Substitutions in a nanobody against the RNA-binding protein KhpA

The target is the RNA-binding protein KhpA from Actinomycetota.

Target sequence: MAEAPAGEADGGQGLVAATLTYIAKALVEHPDDVEVSTSPGDGATTVFRLQVNNEDMGRVIGRHGRTARAIRQVTRAAAAKAGVSVYIEIVG

Starting nanobody: EVQLVESGGGLVQAGGSLRLFCAASGFTVSDYIMAWLRQAPGKRREWVALIMDDGDTHYADSVKDRFTISRDNAKNTVSLQMNSLKPEDTAIYFCARVDGDRVTLWGQGTQVTVSS

Predicted starting complex, target first:
Amino acid sequence: MAEAPAGEADGGQGLVAATLTYIAKALVEHPDDVEVSTSPGDGATTVFRLQVNNEDMGRVIGRHGRTARAIRQVTRAAAAKAGVSVYIEIVG
Amino acid sequence: EVQLVESGGGLVQAGGSLRLFCAASGFTVSDYIMAWLRQAPGKRREWVALIMDDGDTHYADSVKDRFTISRDNAKNTVSLQMNSLKPEDTAIYFCARVDGDRVTLWGQGTQVTVSS
């Protein structure tokens, strides 16, 4: 069986970033402005920063904040599968 | 009557701090998404910060780590603490009640001017 050499942390963070990027691009009016970056958080947590066009902030938040909560829940599920502790930060 | 009234604006030197206040009447701020938006001369109105009904906050990239939105449920107010102010922050700042990408109620605005 061939094993992919995608390092545990690198491959795990890649899955989280890809999930977040995919979801955000599907929701916004300006998908080319979607950027995801990472930085160290508290302890072993990685901060995933979702940047969107300012005009899209309301769209990413959604009515009653439901869209932002759904984004965070799906992304955290991907993080749990990848064994990565994450914090998702949405900026516009 | 349902309304939002902003206060706390003024003139401040670059690097300074200012705290804006937004008093709501006719509804409870913690039941809604509340926001600050701003409009500089000749520019479109932009989102600055949002606070969701559960307390989560979101910021424009240009103000992240310098501005803090907060809410005082007992006083039914929303605040914006603005630190490390830059001339680019000069604008009229509006308090808003929000549902998704729609503003359902605007305040009149308060002017913030940051001099170099």

Every structure and every effect on binding described here is a computer model's estimate, plausible perhaps, but not tested in the laboratory.

The first round was H58Y, in CDR2 (residues are numbered sequentially along each chain). In the starting model, the nanobody's H58 packed on two target isoleucines, I61 on a helix and I90 on a strand. The substitution outperformed the starting design in silico and was carried forward. Y58 kept both isoleucines and added packing on the target's A68 and R72, along with a hydrogen bond to R72. A likely reason is that tyrosine offers a larger aromatic surface to the greasy patch while still having a polar group for the arginine.

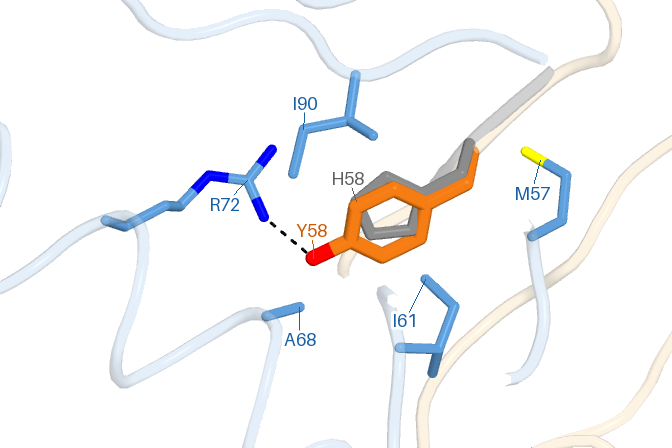
H58Y in close-up, with the old side chain in gray, the new one in orange and target residues including I61, A68, R72 and I90 in blue. In every panel, a dashed line is a polar contact in that particular model; only those that persist from model to model count as bonds in the text.

The second round, M52L, also fell in CDR2, where M52 packed on the target's loop residue G65. The predicted effect was positive, and L52 became part of the running best. The leucine still packed on G65 and now reached I61 as well. Some contacts elsewhere disappeared: I33 no longer packed on H64, Y58 no longer packed on R72, and D99 lost a hydrogen bond to the backbone of H64. Better hydrophobic contact with I61 may have outweighed these losses.

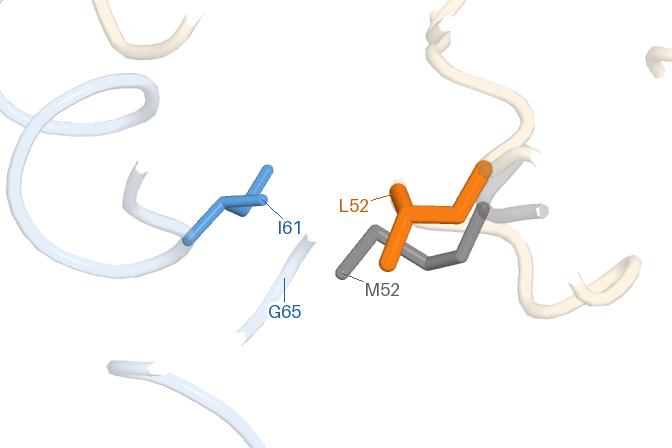
M52L in close-up, with the target's I61 and G65.

Y58D returned to the tyrosine gained in the first round, which was now packing on the target's I61, A68 and I90. This substitution was predicted to be strongly damaging, and Y58 was kept. The model could not place D58 with confidence, so its contacts can't be read. Even so, a small, charged side chain is probably a poor replacement for an aromatic ring among hydrophobic residues.

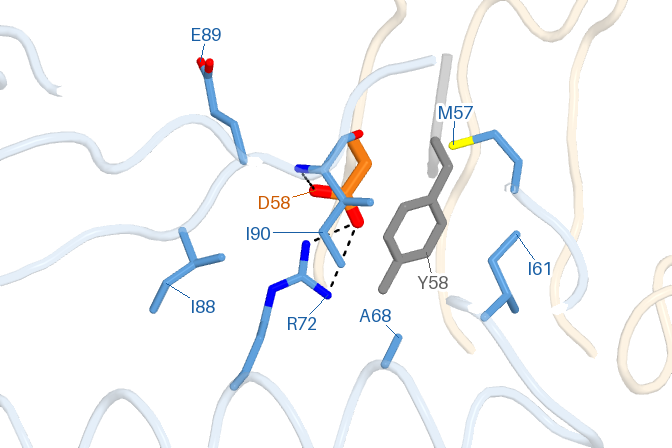
Y58D in close-up, with target residues including I61, A68, R72 and I90.

D101W moved to CDR3. D101 packed on G58, a glycine in one of the target's helices. The tryptophan underperformed the running best in silico and was dropped. W101 actually touched more of the target, packing on G58, I61 and G62, but L50 lost its packing on I61 and D99 lost its packing on R63. The bulky ring may have gained its own contacts at its neighbors' expense.

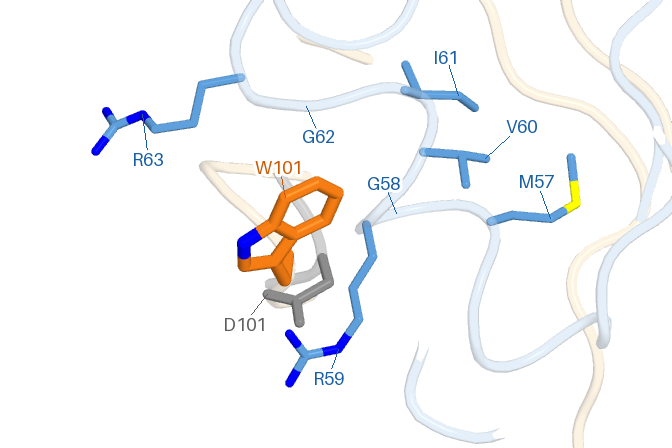
D101W in close-up, with target residues including G58, I61, G62 and R63.

Y58N tried a small, uncharged polar residue in place of the tyrosine that packed on I61, A68 and I90. The predicted effect was strongly negative, and the running best was unchanged. N58 packed only on I61. I33 regained its packing on the target's H64, but L50 lost its own on I61. Since asparagine has no charge, the loss of aromatic surface seems a likelier common problem at this position than charge alone.

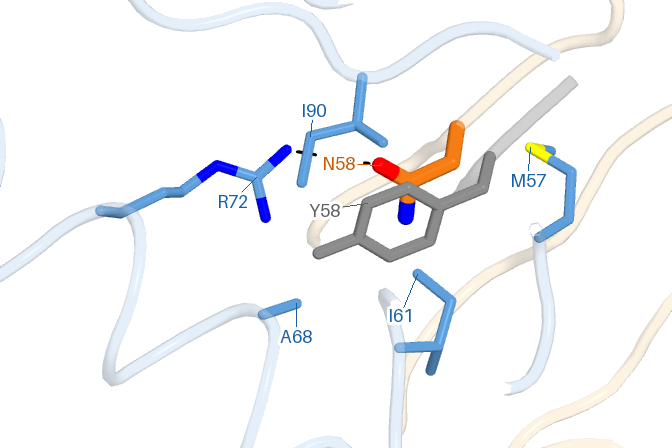
Y58N in close-up, with target residues including I61, A68, R72 and I90.

G100R concerned a CDR3 glycine that made only light contact with the target's G58, G62 and R63. The arginine was predicted to be highly damaging and was not kept. R100 packed on R63, which put two positive charges near each other, and D99 lost its packing on that same R63. Repulsion between the arginines is a reasonable explanation.

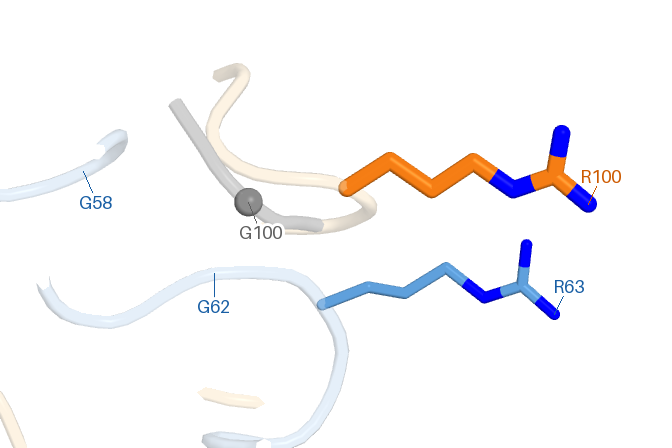
G100R in close-up, with the target's G58, G62 and R63.

L50Q altered a CDR2 leucine that packed on the target's I61. It was predicted to be tolerated, with binding about the same as before, so the running best stayed as it was. Q50 still packed on I61. Glutamine is similar in size to leucine, which may be why the contact survived the change to a polar side chain.

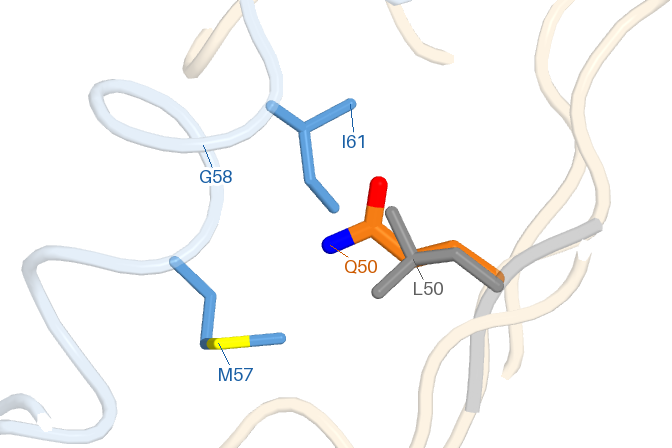
L50Q in close-up, with the target's M57, G58 and I61.

Y59H was made beside the key tyrosine in CDR2. Y59 paired with G92, on a target strand, through a hydrogen bond between the two backbones. The histidine was predicted to be damaging, and Y59 was retained. H59 only grazed M57, I90, V91 and G92, and the backbone hydrogen bond was gone. The likely cost was that lost pairing, although the contacts don't show why a new side chain should disturb it.

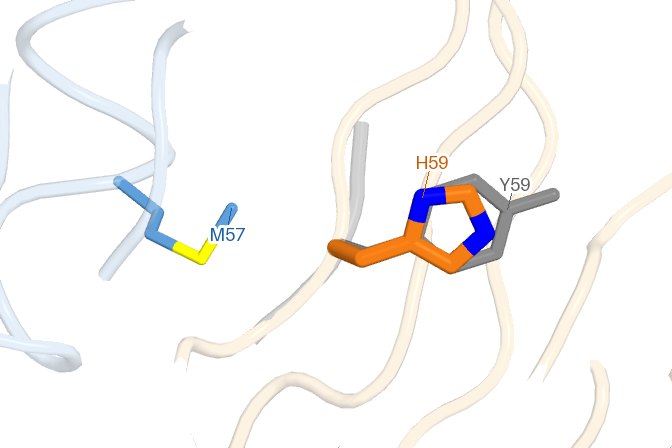
Y59H in close-up, with the target's M57.

D99Y replaced a CDR3 aspartate that both packed on the target's R63 and formed a salt bridge with it. The tyrosine underperformed in silico, leaving the running best in place. Y99 still packed on R63 and made a hydrogen bond to it, but an uncharged side chain can't supply a salt bridge. Losing that charge pairing probably accounts for the result.

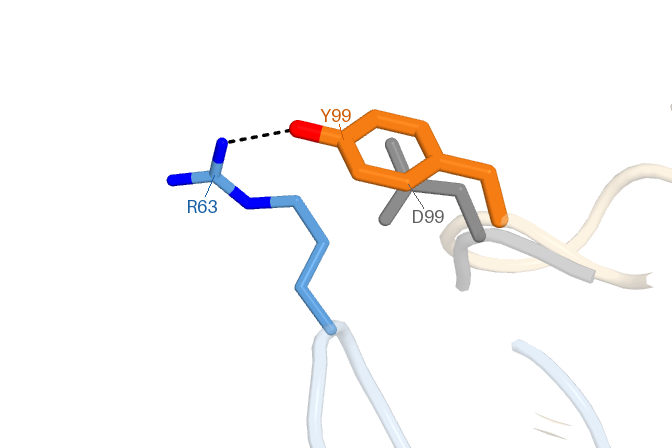
D99Y in close-up, with the target's R63.

D101L revisited the aspartate that packed on the target's G58, this time with a medium-sized hydrophobic side chain. The predicted effect was negative, and D101 stayed. L101 packed on G58 and G62, while D99 again lost its packing on R63. As with tryptophan, more local contact did not bring a better prediction, and the weakened neighbor may be part of the reason.

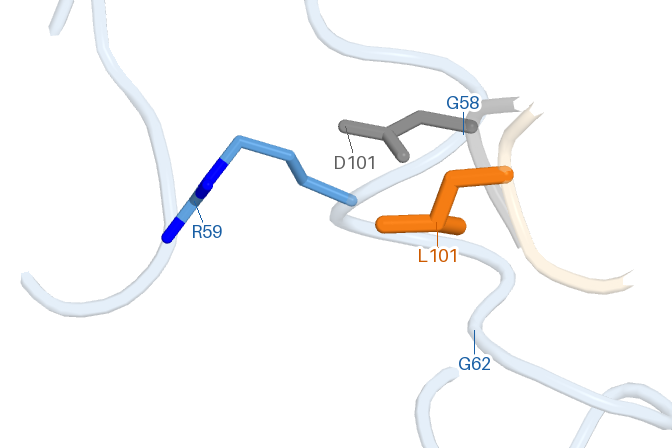
D101L in close-up, with the target's G58, R59 and G62.

L52Y tested an aromatic residue where the leucine from the second round packed on I61 and G65. It was predicted to be severely damaging and was set aside. No reliable position emerged for Y52, so there are no contacts to interpret. The ring may simply be too large for the space that leucine fills.

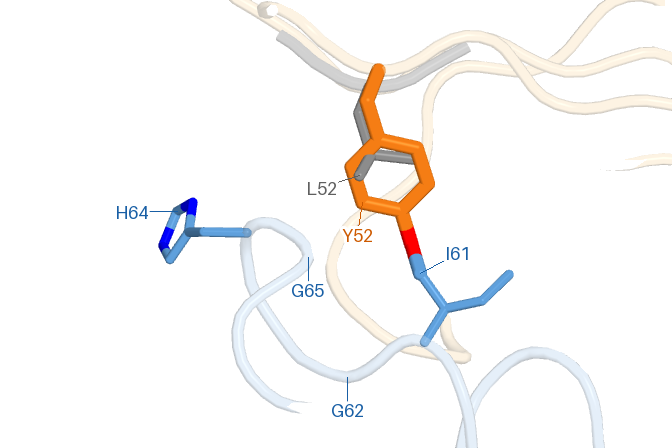
L52Y in close-up, with the target's I61, G62, H64 and G65.

D101G stripped the side chain from the aspartate that packed on G58. This, too, underperformed the running best in silico and was rejected. G101 made only slight contact with G58, and D99 once more lost its packing on R63. Tryptophan, leucine and glycine differ greatly in size, but all three lack aspartate's negative charge and all three came with that same loss at D99. The charge may therefore matter here, though no direct partner for it appears in the model.

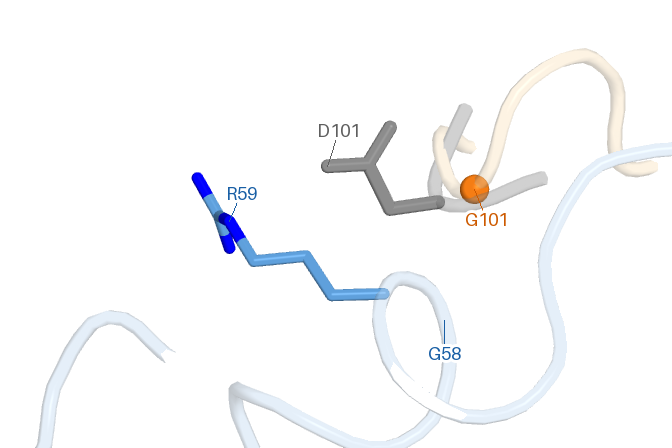
D101G in close-up, with the target's G58 and R59.

I33F enlarged a CDR1 isoleucine that lay lightly against the target's I61, G62, H64 and G65. The predicted effect was strongly negative, so I33 remained. F33 packed more firmly on I61, H64 and G65, yet L52 lost its packing on G65. The larger ring may have crowded its neighbor, but that one lost contact hardly explains so large a drop.

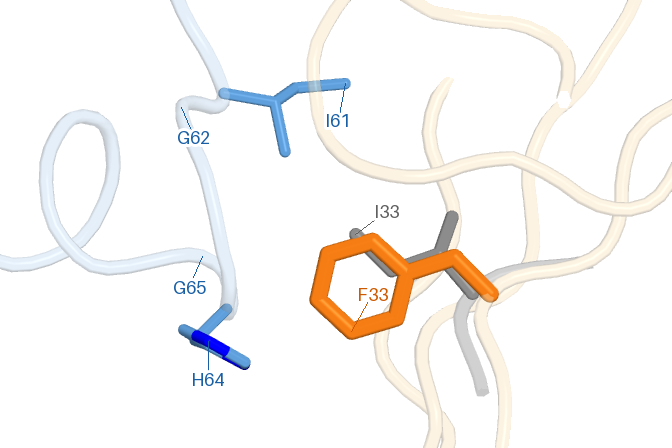
I33F in close-up, with the target's I61, G62, H64 and G65.

Y59T put a smaller side chain at the position whose backbone paired with that of G92. It was predicted to be damaging, and Y59 was kept again. T59 merely brushed M57, V91 and G92. The backbone hydrogen bond was lost, as it had been with histidine, and D61 also gave up its packing on the target's Q51. Loss of the strand-side pairing is the explanation that fits both variants.

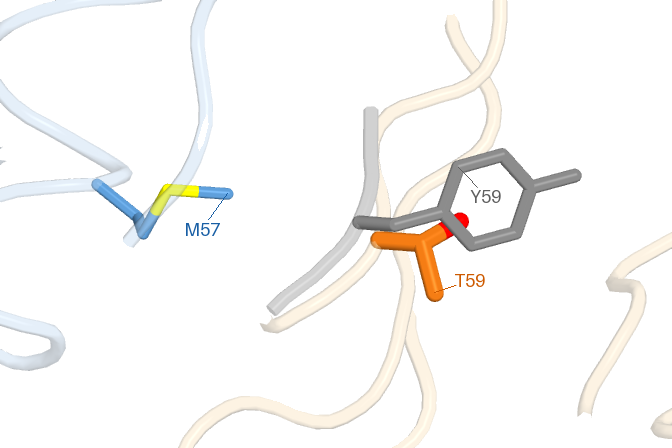
Y59T in close-up, with the target's M57.

D99H offered R63 another aromatic, polar partner in place of the aspartate that packed on it and formed a salt bridge with it. The histidine fared worse than the running best in the predictions and was not adopted. H99 packed on R63 and hydrogen-bonded to it, just as tyrosine had, but the salt bridge was absent. Both results are consistent with a need for negative charge opposite this arginine.

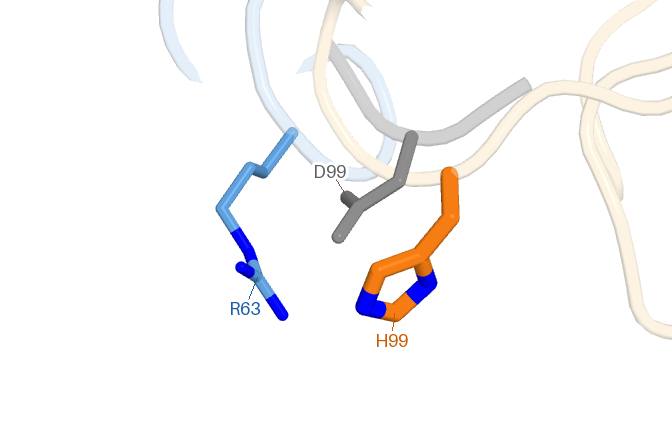
D99H in close-up, with the target's R63.

L52E placed a charged side chain where L52 packed on I61 and G65. The predicted effect was negative, and the leucine held its place. E52 still packed on I61 and formed a new salt bridge with the target's R69, but the packing on G65 was gone. The new charge pairing apparently did not repay the cost of putting a charged group in a largely hydrophobic spot.

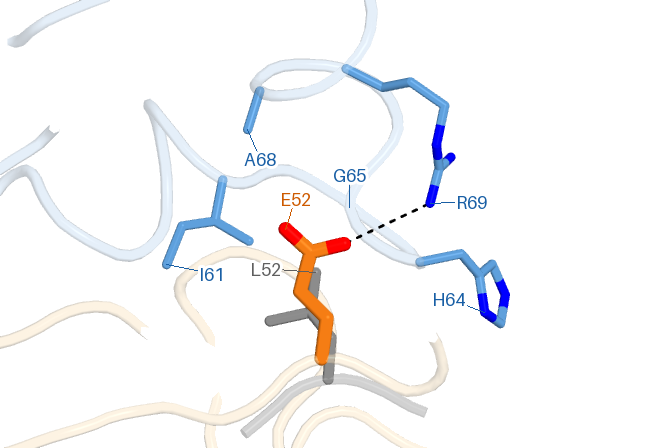
L52E in close-up, with target residues including I61, G65 and R69.

L52F substituted an aromatic residue without tyrosine's hydroxyl for the same leucine, which packed on I61 and G65. It was predicted to be highly damaging and was discarded. F52, like Y52, could not be placed with confidence. Because both rings failed, with or without a hydroxyl, size or shape is a likelier culprit than polarity.

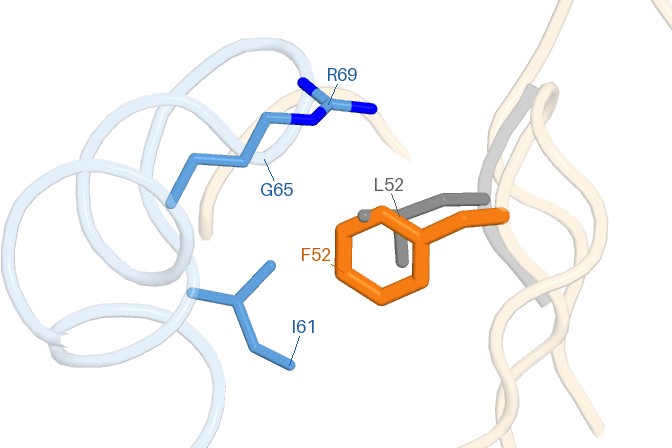
L52F in close-up, with the target's I61, G65 and R69.

D53E lengthened a CDR2 acid by one carbon. In the running best, D53 made only marginal contact with H64, in a loop of the target. The substitution was predicted to be advantageous, and E53 was carried forward. The glutamate packed on H64 and formed a hydrogen bond to it. Its extra length probably let the same acidic group engage the histidine more fully.

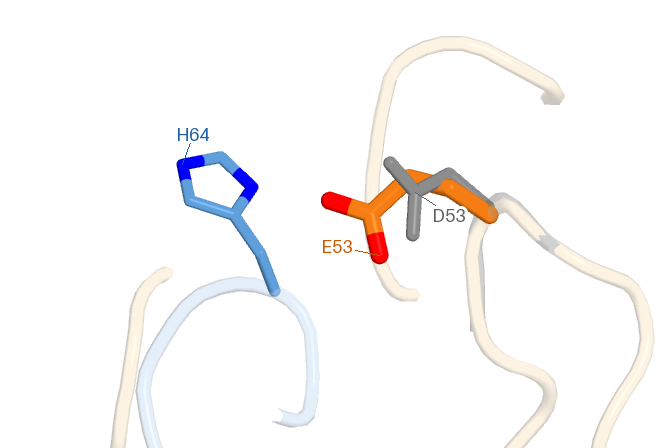
D53E in close-up, with the target's H64.

E53S then replaced that glutamate, which packed on H64 and hydrogen-bonded to it, with a short, uncharged residue. The serine underperformed in silico, so E53 stayed. S53 kept no stable contact with the target. It was probably too short to reach the histidine as glutamate had.

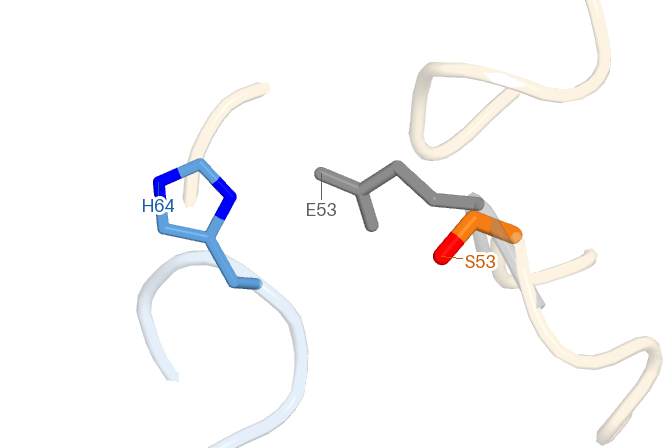
E53S in close-up, with the target's H64.

The overall best was therefore the design carrying H58Y, M52L and D53E, which was predicted to be far better than the starting nanobody.

Final nanobody: EVQLVESGGGLVQAGGSLRLFCAASGFTVSDYIMAWLRQAPGKRREWVALILEDGDTYYADSVKDRFTISRDNAKNTVSLQMNSLKPEDTAIYFCARVDGDRVTLWGQGTQVTVSS

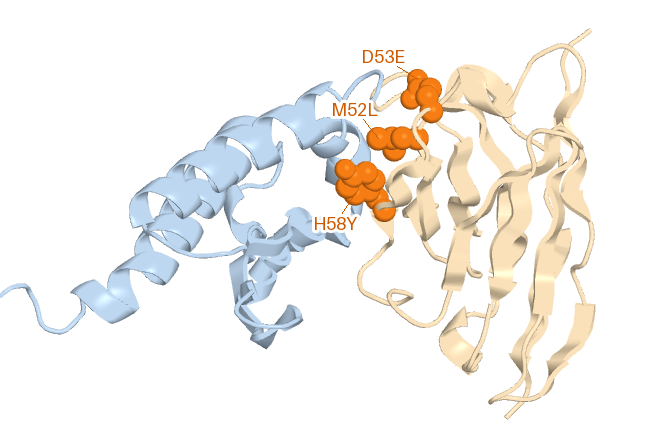
The whole final complex, with the target in pale blue, the binder in pale orange and the side chains that differ from the start as orange spheres.

What the predictions favor in a binder for this target is a hydrophobic center ringed by well-matched polar contacts. At the center, position 58 wants a large aromatic side chain against I61, A68 and I90. Tyrosine was preferred to histidine, and aspartate and asparagine fared much worse. In the final model, Y58 also hydrogen-bonded to R72. Position 52 wants a compact hydrophobic residue against I61. Leucine did better than methionine, glutamate was worse, and the aromatic rings were worst of all. Position 50 is more forgiving, since glutamine matched leucine there. At position 33, isoleucine was strongly preferred to the bulkier phenylalanine.

Around the center, charge and reach matter more. Position 99 wants an acid to pair with R63, because a hydrogen bond and packing alone did not compensate for the lost salt bridge. Position 100 should not carry a positive charge near that arginine. Position 53 favors an acid long enough to engage H64: glutamate was preferred to both aspartate and serine. Aspartate is also the best choice tried at 101, although the reason is less certain and extra bulk there did not help.

At the edge, position 59 should preserve the backbone pairing with G92, which both replacements for tyrosine lost. Four framework residues were never varied, so their importance is untested, but their modelled contacts are worth keeping: R44 with E55, W47 with N54 and M57, D61 with R49, and K64 with E89. The broader lesson is that a new contact is not automatically a gain. Several substitutions touched more of the target yet were predicted to bind less well, often while a neighboring residue lost its own hold.